Q: The target is a MmcQ/YjbR family DNA-binding protein from the Terrabacteria group: MTYERFRRLCLAQPEAEQVETWGEATFRVRGRIFAIASPEGQSVSLKASLDDQAGLVAMDPKTFSPSAYTGRFGWVRVRLAGLGVELGEKLVRNAWERTAPRRLVGQNARRR

The starting nanobody, numbered sequentially, is: EVQLVESGGGLVQAGGSLRLSCVASGIDIEGDIMAWYRQPPGNERDWVATIHETIKVYADSVKGRFTVSRDNAKNTLYLQMNSLEPEDTATYYCWDFDYAIWGQGTLVTVSS

Co-folded model of the target and the binder:
């Protein structure tokens, strides 16, 4: 998928906002980061679990890898060119759910 | 407003110990990836230690001498520094990755 499609998926999440930090786009909910995009928009990092990261890397190691510094804590680096829209939507939603306050996650579940 | 405030720095003799504190306000640090960095005089900021939940990782230069810990009830990150050496002289910074915020730093001076 393109960076612009990824950006729109992030901003479609409840209360999501984009904040520029150190020349990178960060996507946040209530101030906490759930996704980070590289300056060229070719790769992103997403908050996930160690189990989900391992599964994604095993499935497609050309697209998915542990993030450089936070990979040991479950963050996954994603090459956008290899990311399909359907999986991208699930990954962005999951990153947001892991980051948002529980009350906001519950409210969003009721709306859908 | 979100703030990280470090304290506990000071002058200490080589072989001595200090405990640094980083008190967070305006946010809850429970579950966040948090780290200590230090900036020696005239040098770049170097990574010291990171904590996420029960996982703790250290730079090789401080392993066995420094311990990072967190008290969620006090919303405080700690760095216990033992067997201090003159090379440990630096301004020590608290970092919260999830919010992408730094503290203002506390100076540690280790005399021979």
């Amino acid at each position: 998928m393109t960076y612009e499609r990824f950006r729109r998926l992030c901003l479609a999440q409840p209360e999501a906002e984009q904040v520029e930090t150190w020349g990178e786009a960060t996507f946040r909910v209530r101030g906490r980061i759930f996704a980070i995009a590289s300056p060229e928009g070719q790769s992103v990092s997403l908050k996930a679990s160690l189990d989900d990261q391992a599964g994604l890397v095993a499935m497609d190691p050309k697209t998915f890898s542990p993030s450089a510094y936070t990979g040991r804590f479950g963050w996954v680096r994603v090459r956008l060119a290899g990311l399909g829209v359907e999986l991208g939507e699930k990954l962005v939603r999951n990153a947001w759910e892991r980051t948002a306050p529980r009350r906001l996650v519950g409210q969003n579940a009721r709306r859908r | 407003e979100v703030q990280l405030v470090e304290s506990g720095g000071g002058l200490v003799q080589a072989g001595g110990s200090l405990r640094l504190s980083c008190v967070a306000s305006g946010i809850d640090i429970e579950g966040d990836i948090m780290a200590w960095y230090r900036q020696p005089p005239g040098n770049e900021r170097d990574w010291v230690a990171t904590i996420h939940e029960t996982i703790k990782v250290y730079a090789d230069s401080v392993k066995g001498r420094f311990t990072v810990s967190r008290d969620n009830a006090k919303n405080t990150l700690y760095l216990q520094m033992n067997s201090l050496e003159p090379e440990d002289t630096a301004t020590y910074y608290c970092w919260d990755f999830d919010y992408a915020i730094w503290g203002q730093g506390t100076l540690v001076t280790v005399s021979s």

A: Every structure here is computed, and every effect on binding comes from a calculated assessment of the interface rather than an experiment.

Q: What do I29M/T50N do in the first round?

A: They are predicted to improve binding, so this design becomes the reference, the best so far and the base for further edits. Binder position 29 in CDR1 has no steady target contact before or after, and Asn50 in CDR2 rests against target Phe73 as threonine does. The contacts don't explain the gain.

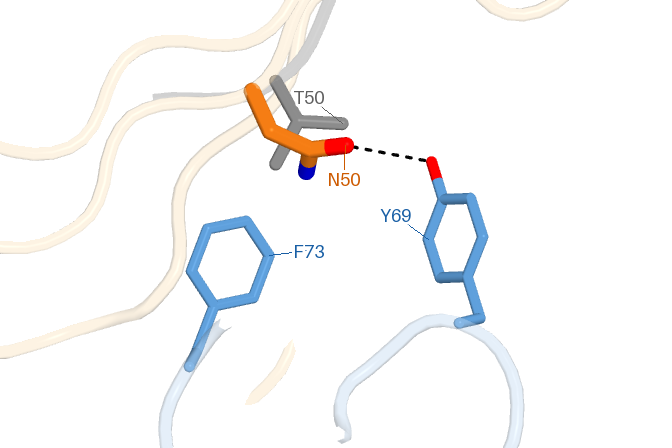
T50N beside target Tyr69 and Phe73, with the old side chain gray, the new one orange and target residues blue. The close-ups each come from a single predicted structure, whose polar contacts are dashed; the description keeps to bonds found in a majority of the models.

Q: What about V57I/F97Y?

A: Predicted affinity is lower, and the reference stays. Binder position 57 still touches target Arg72 and Phe73. In CDR3, Phe97 lies against target Ile36, Thr70 and Trp75, whereas tyrosine keeps only Thr70. Its hydroxyl may suit this largely nonpolar patch poorly. A new contact between binder Trp102 and target Trp22 doesn't compensate.

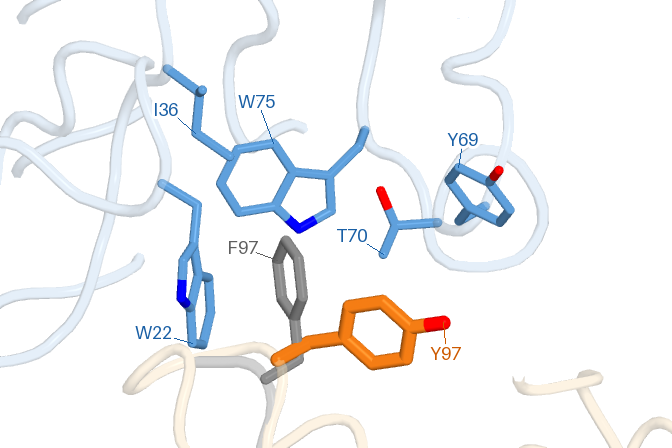
F97Y among target Trp22, Ile36, Tyr69, Thr70 and Trp75.

Q: And D32L/Y99L?

A: The predicted effect is strongly negative, with no reliable placement of the binder. In the reference, binder Asp32 forms a salt bridge with target Arg32, and binder Tyr99 hydrogen-bonds to the same arginine. Leucine side chains can do neither, which may explain the loss.

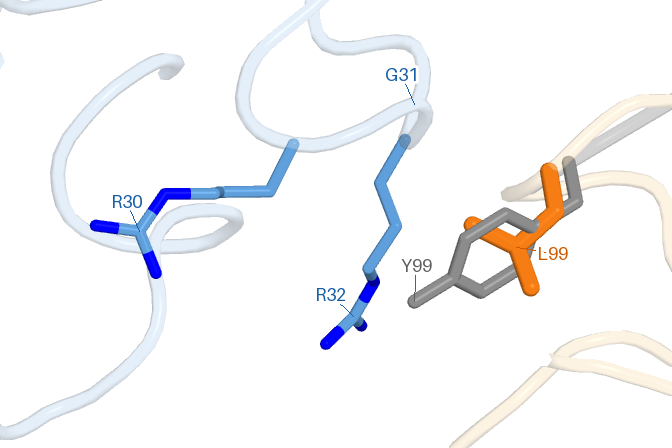
Y99L beside target Arg30, Gly31 and Arg32.

Q: How does D32S/H52Y fare?

A: It outperforms the reference in silico and replaces it. Binder Ser32 trades the salt bridge for a hydrogen bond to target Arg32. That arginine also gains a backbone hydrogen bond from binder Glu30 and a salt bridge with binder Asp98, so removing one charge may free it for other partners. Binder Tyr52, like histidine, sits against target Phe73, perhaps offering a broader aromatic face. Neither edit can be credited alone.

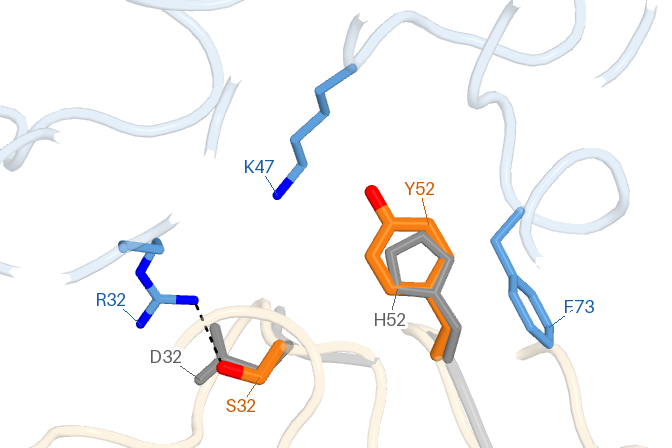
D32S/H52Y with target Arg32, Lys47 and Phe73.

Q: What happens with D98E/Y99W?

A: The modelled interaction gets much weaker. Binder Glu98 preserves the salt bridges to target Arg32 and Lys47 and the backbone pairing with target Ile33. Binder Trp99 lies along target Arg30, Gly31 and Arg32, but lacks tyrosine's hydrogen bond to Arg32 and its backbone bond to target Arg28. Those losses are a plausible cause, though the longer glutamate could also contribute.

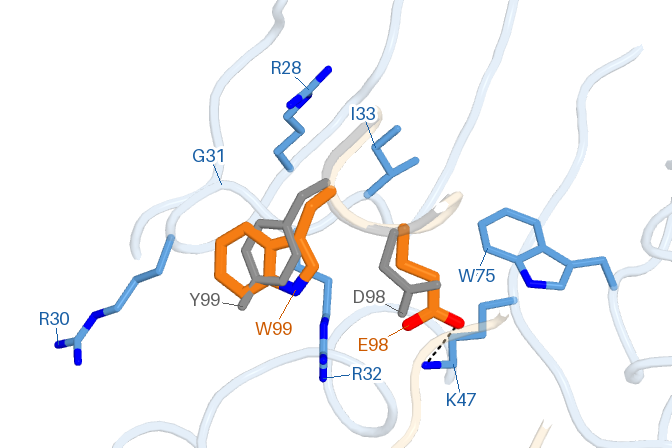
D98E/Y99W with target residues including Arg28, Arg32, Ile33 and Lys47.

Q: What does N50D/D98R give?

A: Far lower predicted affinity, and no trustworthy bound structure. Binder Asp98 normally pairs with target Arg32 and Lys47, which would probably repel an arginine. The other edit puts a charge at a position that touches target Phe73, another possible cost.

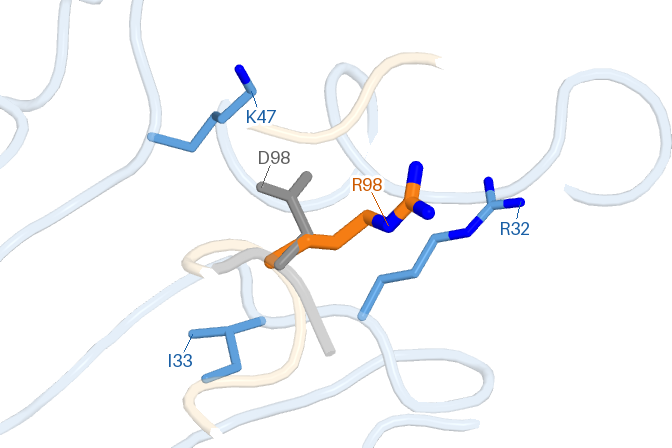
D98R beside target Arg32, Ile33 and Lys47.

Q: And E30W/F97I?

A: The pair is predicted to impair binding greatly. Binder Trp30 retains the backbone bond to target Arg32 and adds contact with target Arg102. Binder Ile97 keeps target Thr70 but loses Ile36 and Trp75, as tyrosine does there. The patch seems to need phenylalanine's shape as well as its nonpolar character.

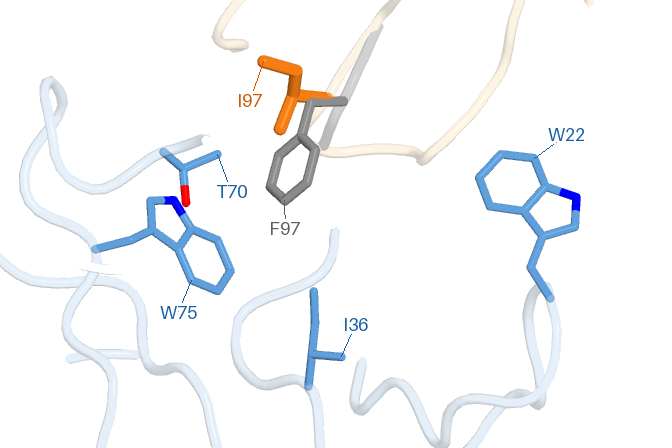
F97I among target Trp22, Ile36, Thr70 and Trp75.

Q: How about S32F/Y52V?

A: It underperforms badly in silico, leaving the binding arrangement uncertain. Phenylalanine cannot supply binder Ser32's hydrogen bond and might crowd target Arg32, while valine offers target Phe73 less surface than binder Tyr52 does.

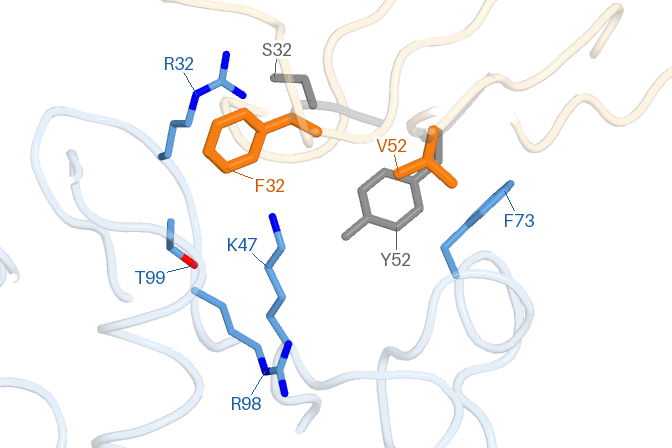
S32F/Y52V with target residues including Arg32, Lys47 and Phe73.

Q: What if the combination is S32F/F97I?

A: Predicted affinity is again far lower, and the new contacts can't be read reliably. The edits probably disturb both the polar network at target Arg32 and the nonpolar fit against target Ile36 and Trp75, but their shares are unknown.

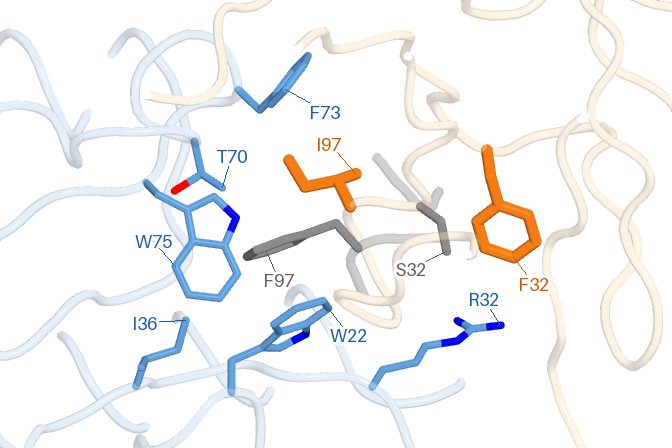
S32F/F97I with target residues including Arg32, Ile36, Thr70 and Trp75.

Q: What comes of Y52F/I55R in CDR2?

A: The predicted effect is negative. Binder Phe52 still meets target Phe73. Binder position 55 gives up its contact with that ring for a hydrogen bond to the backbone of target Arg72. This may be a poor trade, although the missing tyrosine hydroxyl could matter too.

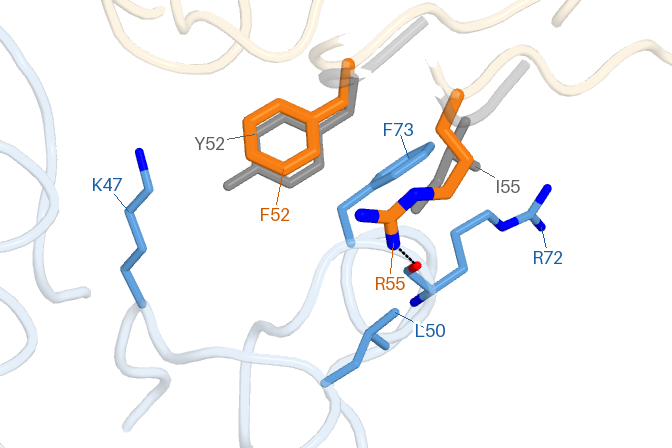
Y52F/I55R near target Lys47, Leu50, Arg72 and Phe73.

Q: And E30N/S32D in CDR1?

A: The modelled interaction gets weaker. Binder Asn30 only grazes target Arg32, losing the backbone bond. Binder Asp32 recovers its salt bridge to that arginine, but binder Asp98 loses its own, suggesting that the two aspartates compete for one partner.

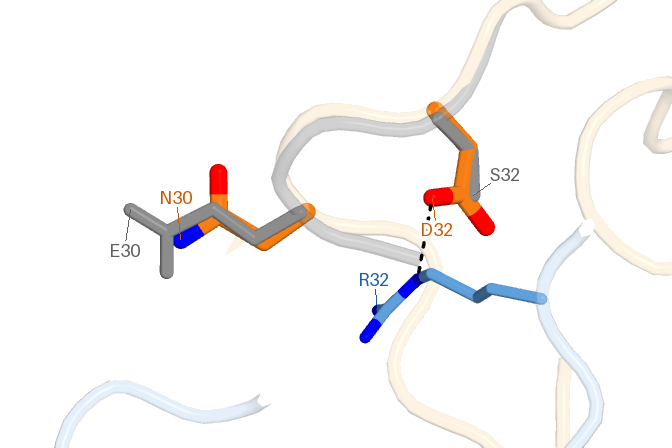
E30N/S32D around target Arg32.

Q: How does Y52H/I55R compare?

A: It underperforms the reference in silico. Both new binder residues still touch target Phe73, so the contacts give no clear reason. Arg55 appears in two weaker designs, hinting that positive charge near target Arg72 is unwelcome, but neither round isolates it.

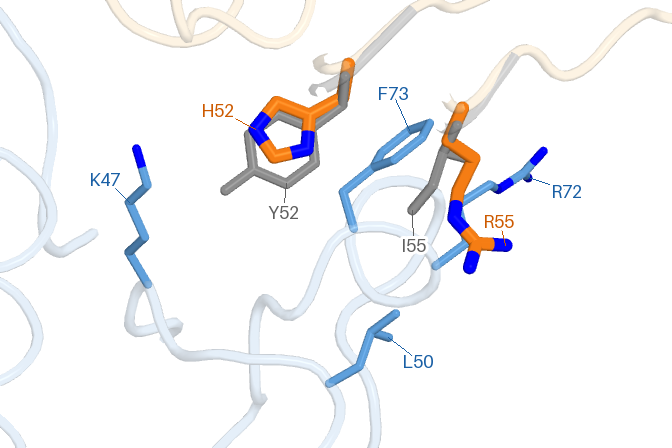
Y52H/I55R near target Lys47, Leu50, Arg72 and Phe73.

Q: What about V57E/D98V?

A: These edits are predicted to impair binding severely, and no dependable complex emerges. Valine cannot form binder Asp98's salt bridges to target Arg32 and Lys47. Glutamate at binder position 57 might attract target Arg72, but it removes a nonpolar neighbour of target Phe73.

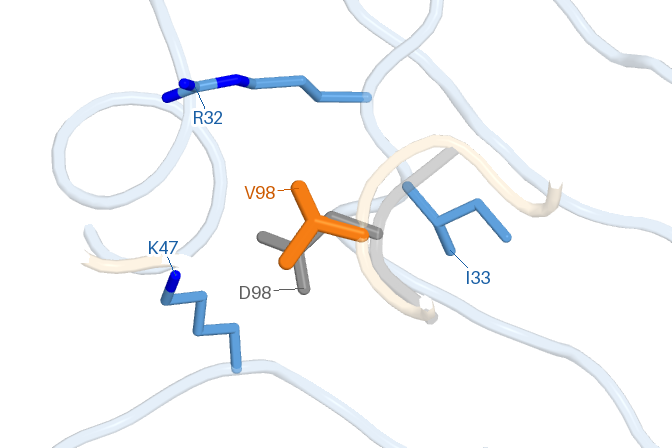
D98V beside target Arg32, Ile33 and Lys47.

Q: What does E30D/Y99R do?

A: Its predicted effect is strongly negative. Binder Asp30 hardly reaches target Arg32. Binder Arg99 keeps the backbone bond to target Arg28, but loses contact with target Gly31 and the hydrogen bond to Arg32. It also brings its positive charge close to Arg32, where repulsion is likely.

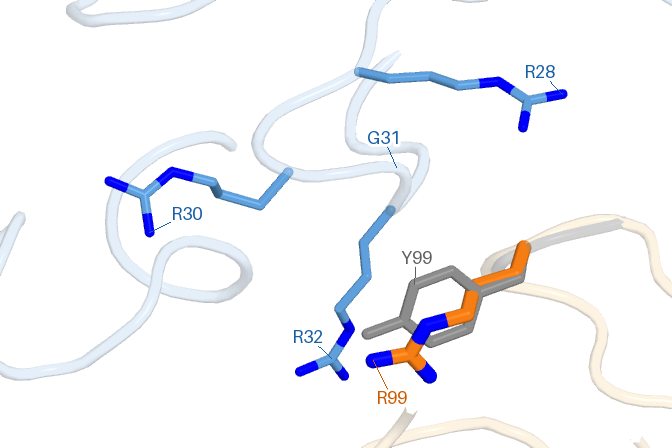
Y99R beside target Arg28, Arg30, Gly31 and Arg32.

Q: And N50T/Y99R?

A: The modelled interaction is much weaker here too. Binder Thr50 maintains contact with target Phe73, while Arg99 again sits by target Arg32. Elsewhere, binder Ser32 loses its hydrogen bond to that arginine and binder Phe97 loses target Ile36. The charge clash shared by both Y99R rounds is the likeliest culprit.

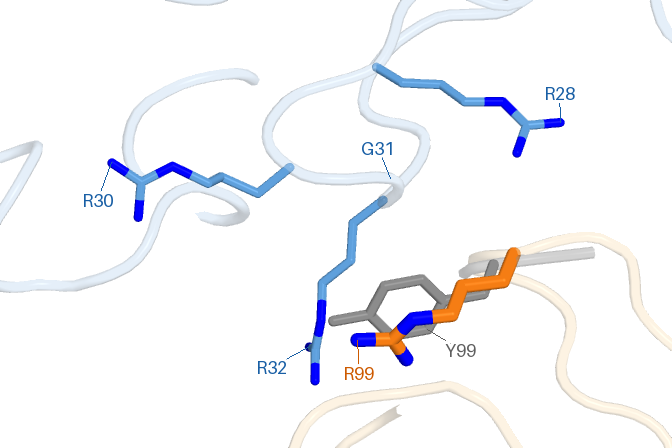
Y99R with target Arg28, Arg30, Gly31 and Arg32.

Q: How does S32I/I55K turn out?

A: Predicted affinity is far lower, and the binder's position is unresolved. Isoleucine lacks serine's hydroxyl for bonding to target Arg32, and lysine puts a charge where binder Ile55 leans on target Phe73. Either could be responsible.

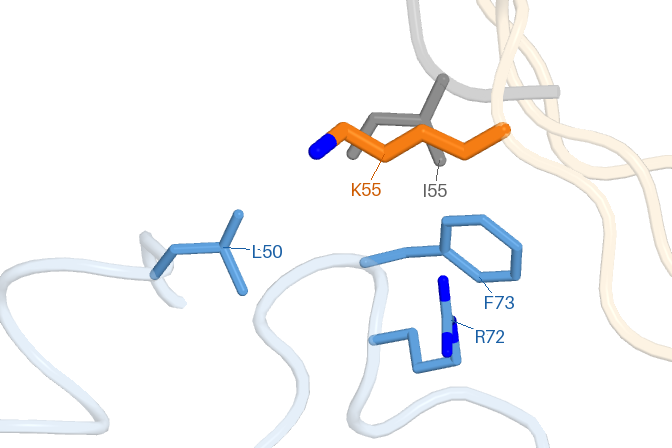
I55K near target Leu50, Arg72 and Phe73.

Q: What happens with S32D/N50T?

A: Restoring these starting residues is predicted to impair binding greatly. Binder Asp32 regains its salt bridge to target Arg32, while binder Glu30 loses its backbone bond and Asp98 its salt bridge to that residue, again suggesting competition. Binder Thr50 still touches target Phe73, so any cost of that edit is unexplained.

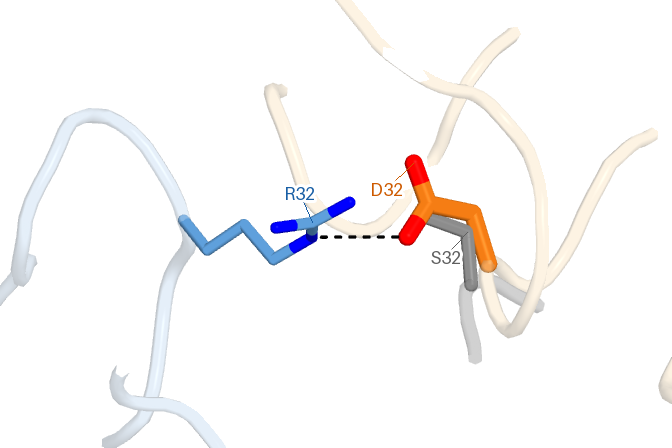
S32D beside target Arg32.

Q: Which design is best overall?

A: The reference from round four, carrying I29M/D32S/T50N/H52Y. Its predicted affinity is far higher than the starting design's, and its interface is modelled with confidence. Its sequence is: EVQLVESGGGLVQAGGSLRLSCVASGIDMEGSIMAWYRQPPGNERDWVANIYETIKVYADSVKGRFTVSRDNAKNTLYLQMNSLEPEDTATYYCWDFDYAIWGQGTLVTVSS

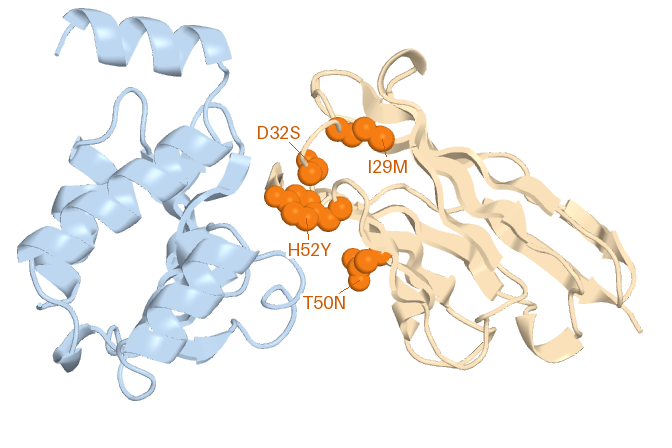
The whole final complex, with the target pale blue, the binder pale orange and the side chains changed by I29M/D32S/T50N/H52Y as orange spheres.

Q: What does this target want from a binder?

A: Since the edits come in pairs, preferences at single positions are inferences. The predictions favor a polar network around target Arg32: backbone bonds from binder Asp28 and Glu30, a small neutral hydrogen-bonding residue at binder position 32, and tyrosine at 99. Binder position 98 suits aspartate, which bridges target Arg32 and Lys47 while its backbone pairs with the target strand at Ile33.

They also favor phenylalanine at binder position 97, against target Ile36, Thr70 and Trp75, with binder Trp95 and Ala100 covering target Trp22. Target Phe73 is best surrounded by uncharged side chains, here binder Ile33, Asn50, Tyr52, Ile55 and Val57.

On the binder, the predictions argue against positive charge at 55, 98 or 99, bulky nonpolar residues or a competing acid at 32, and even similar-looking replacements for Phe97 and Tyr99.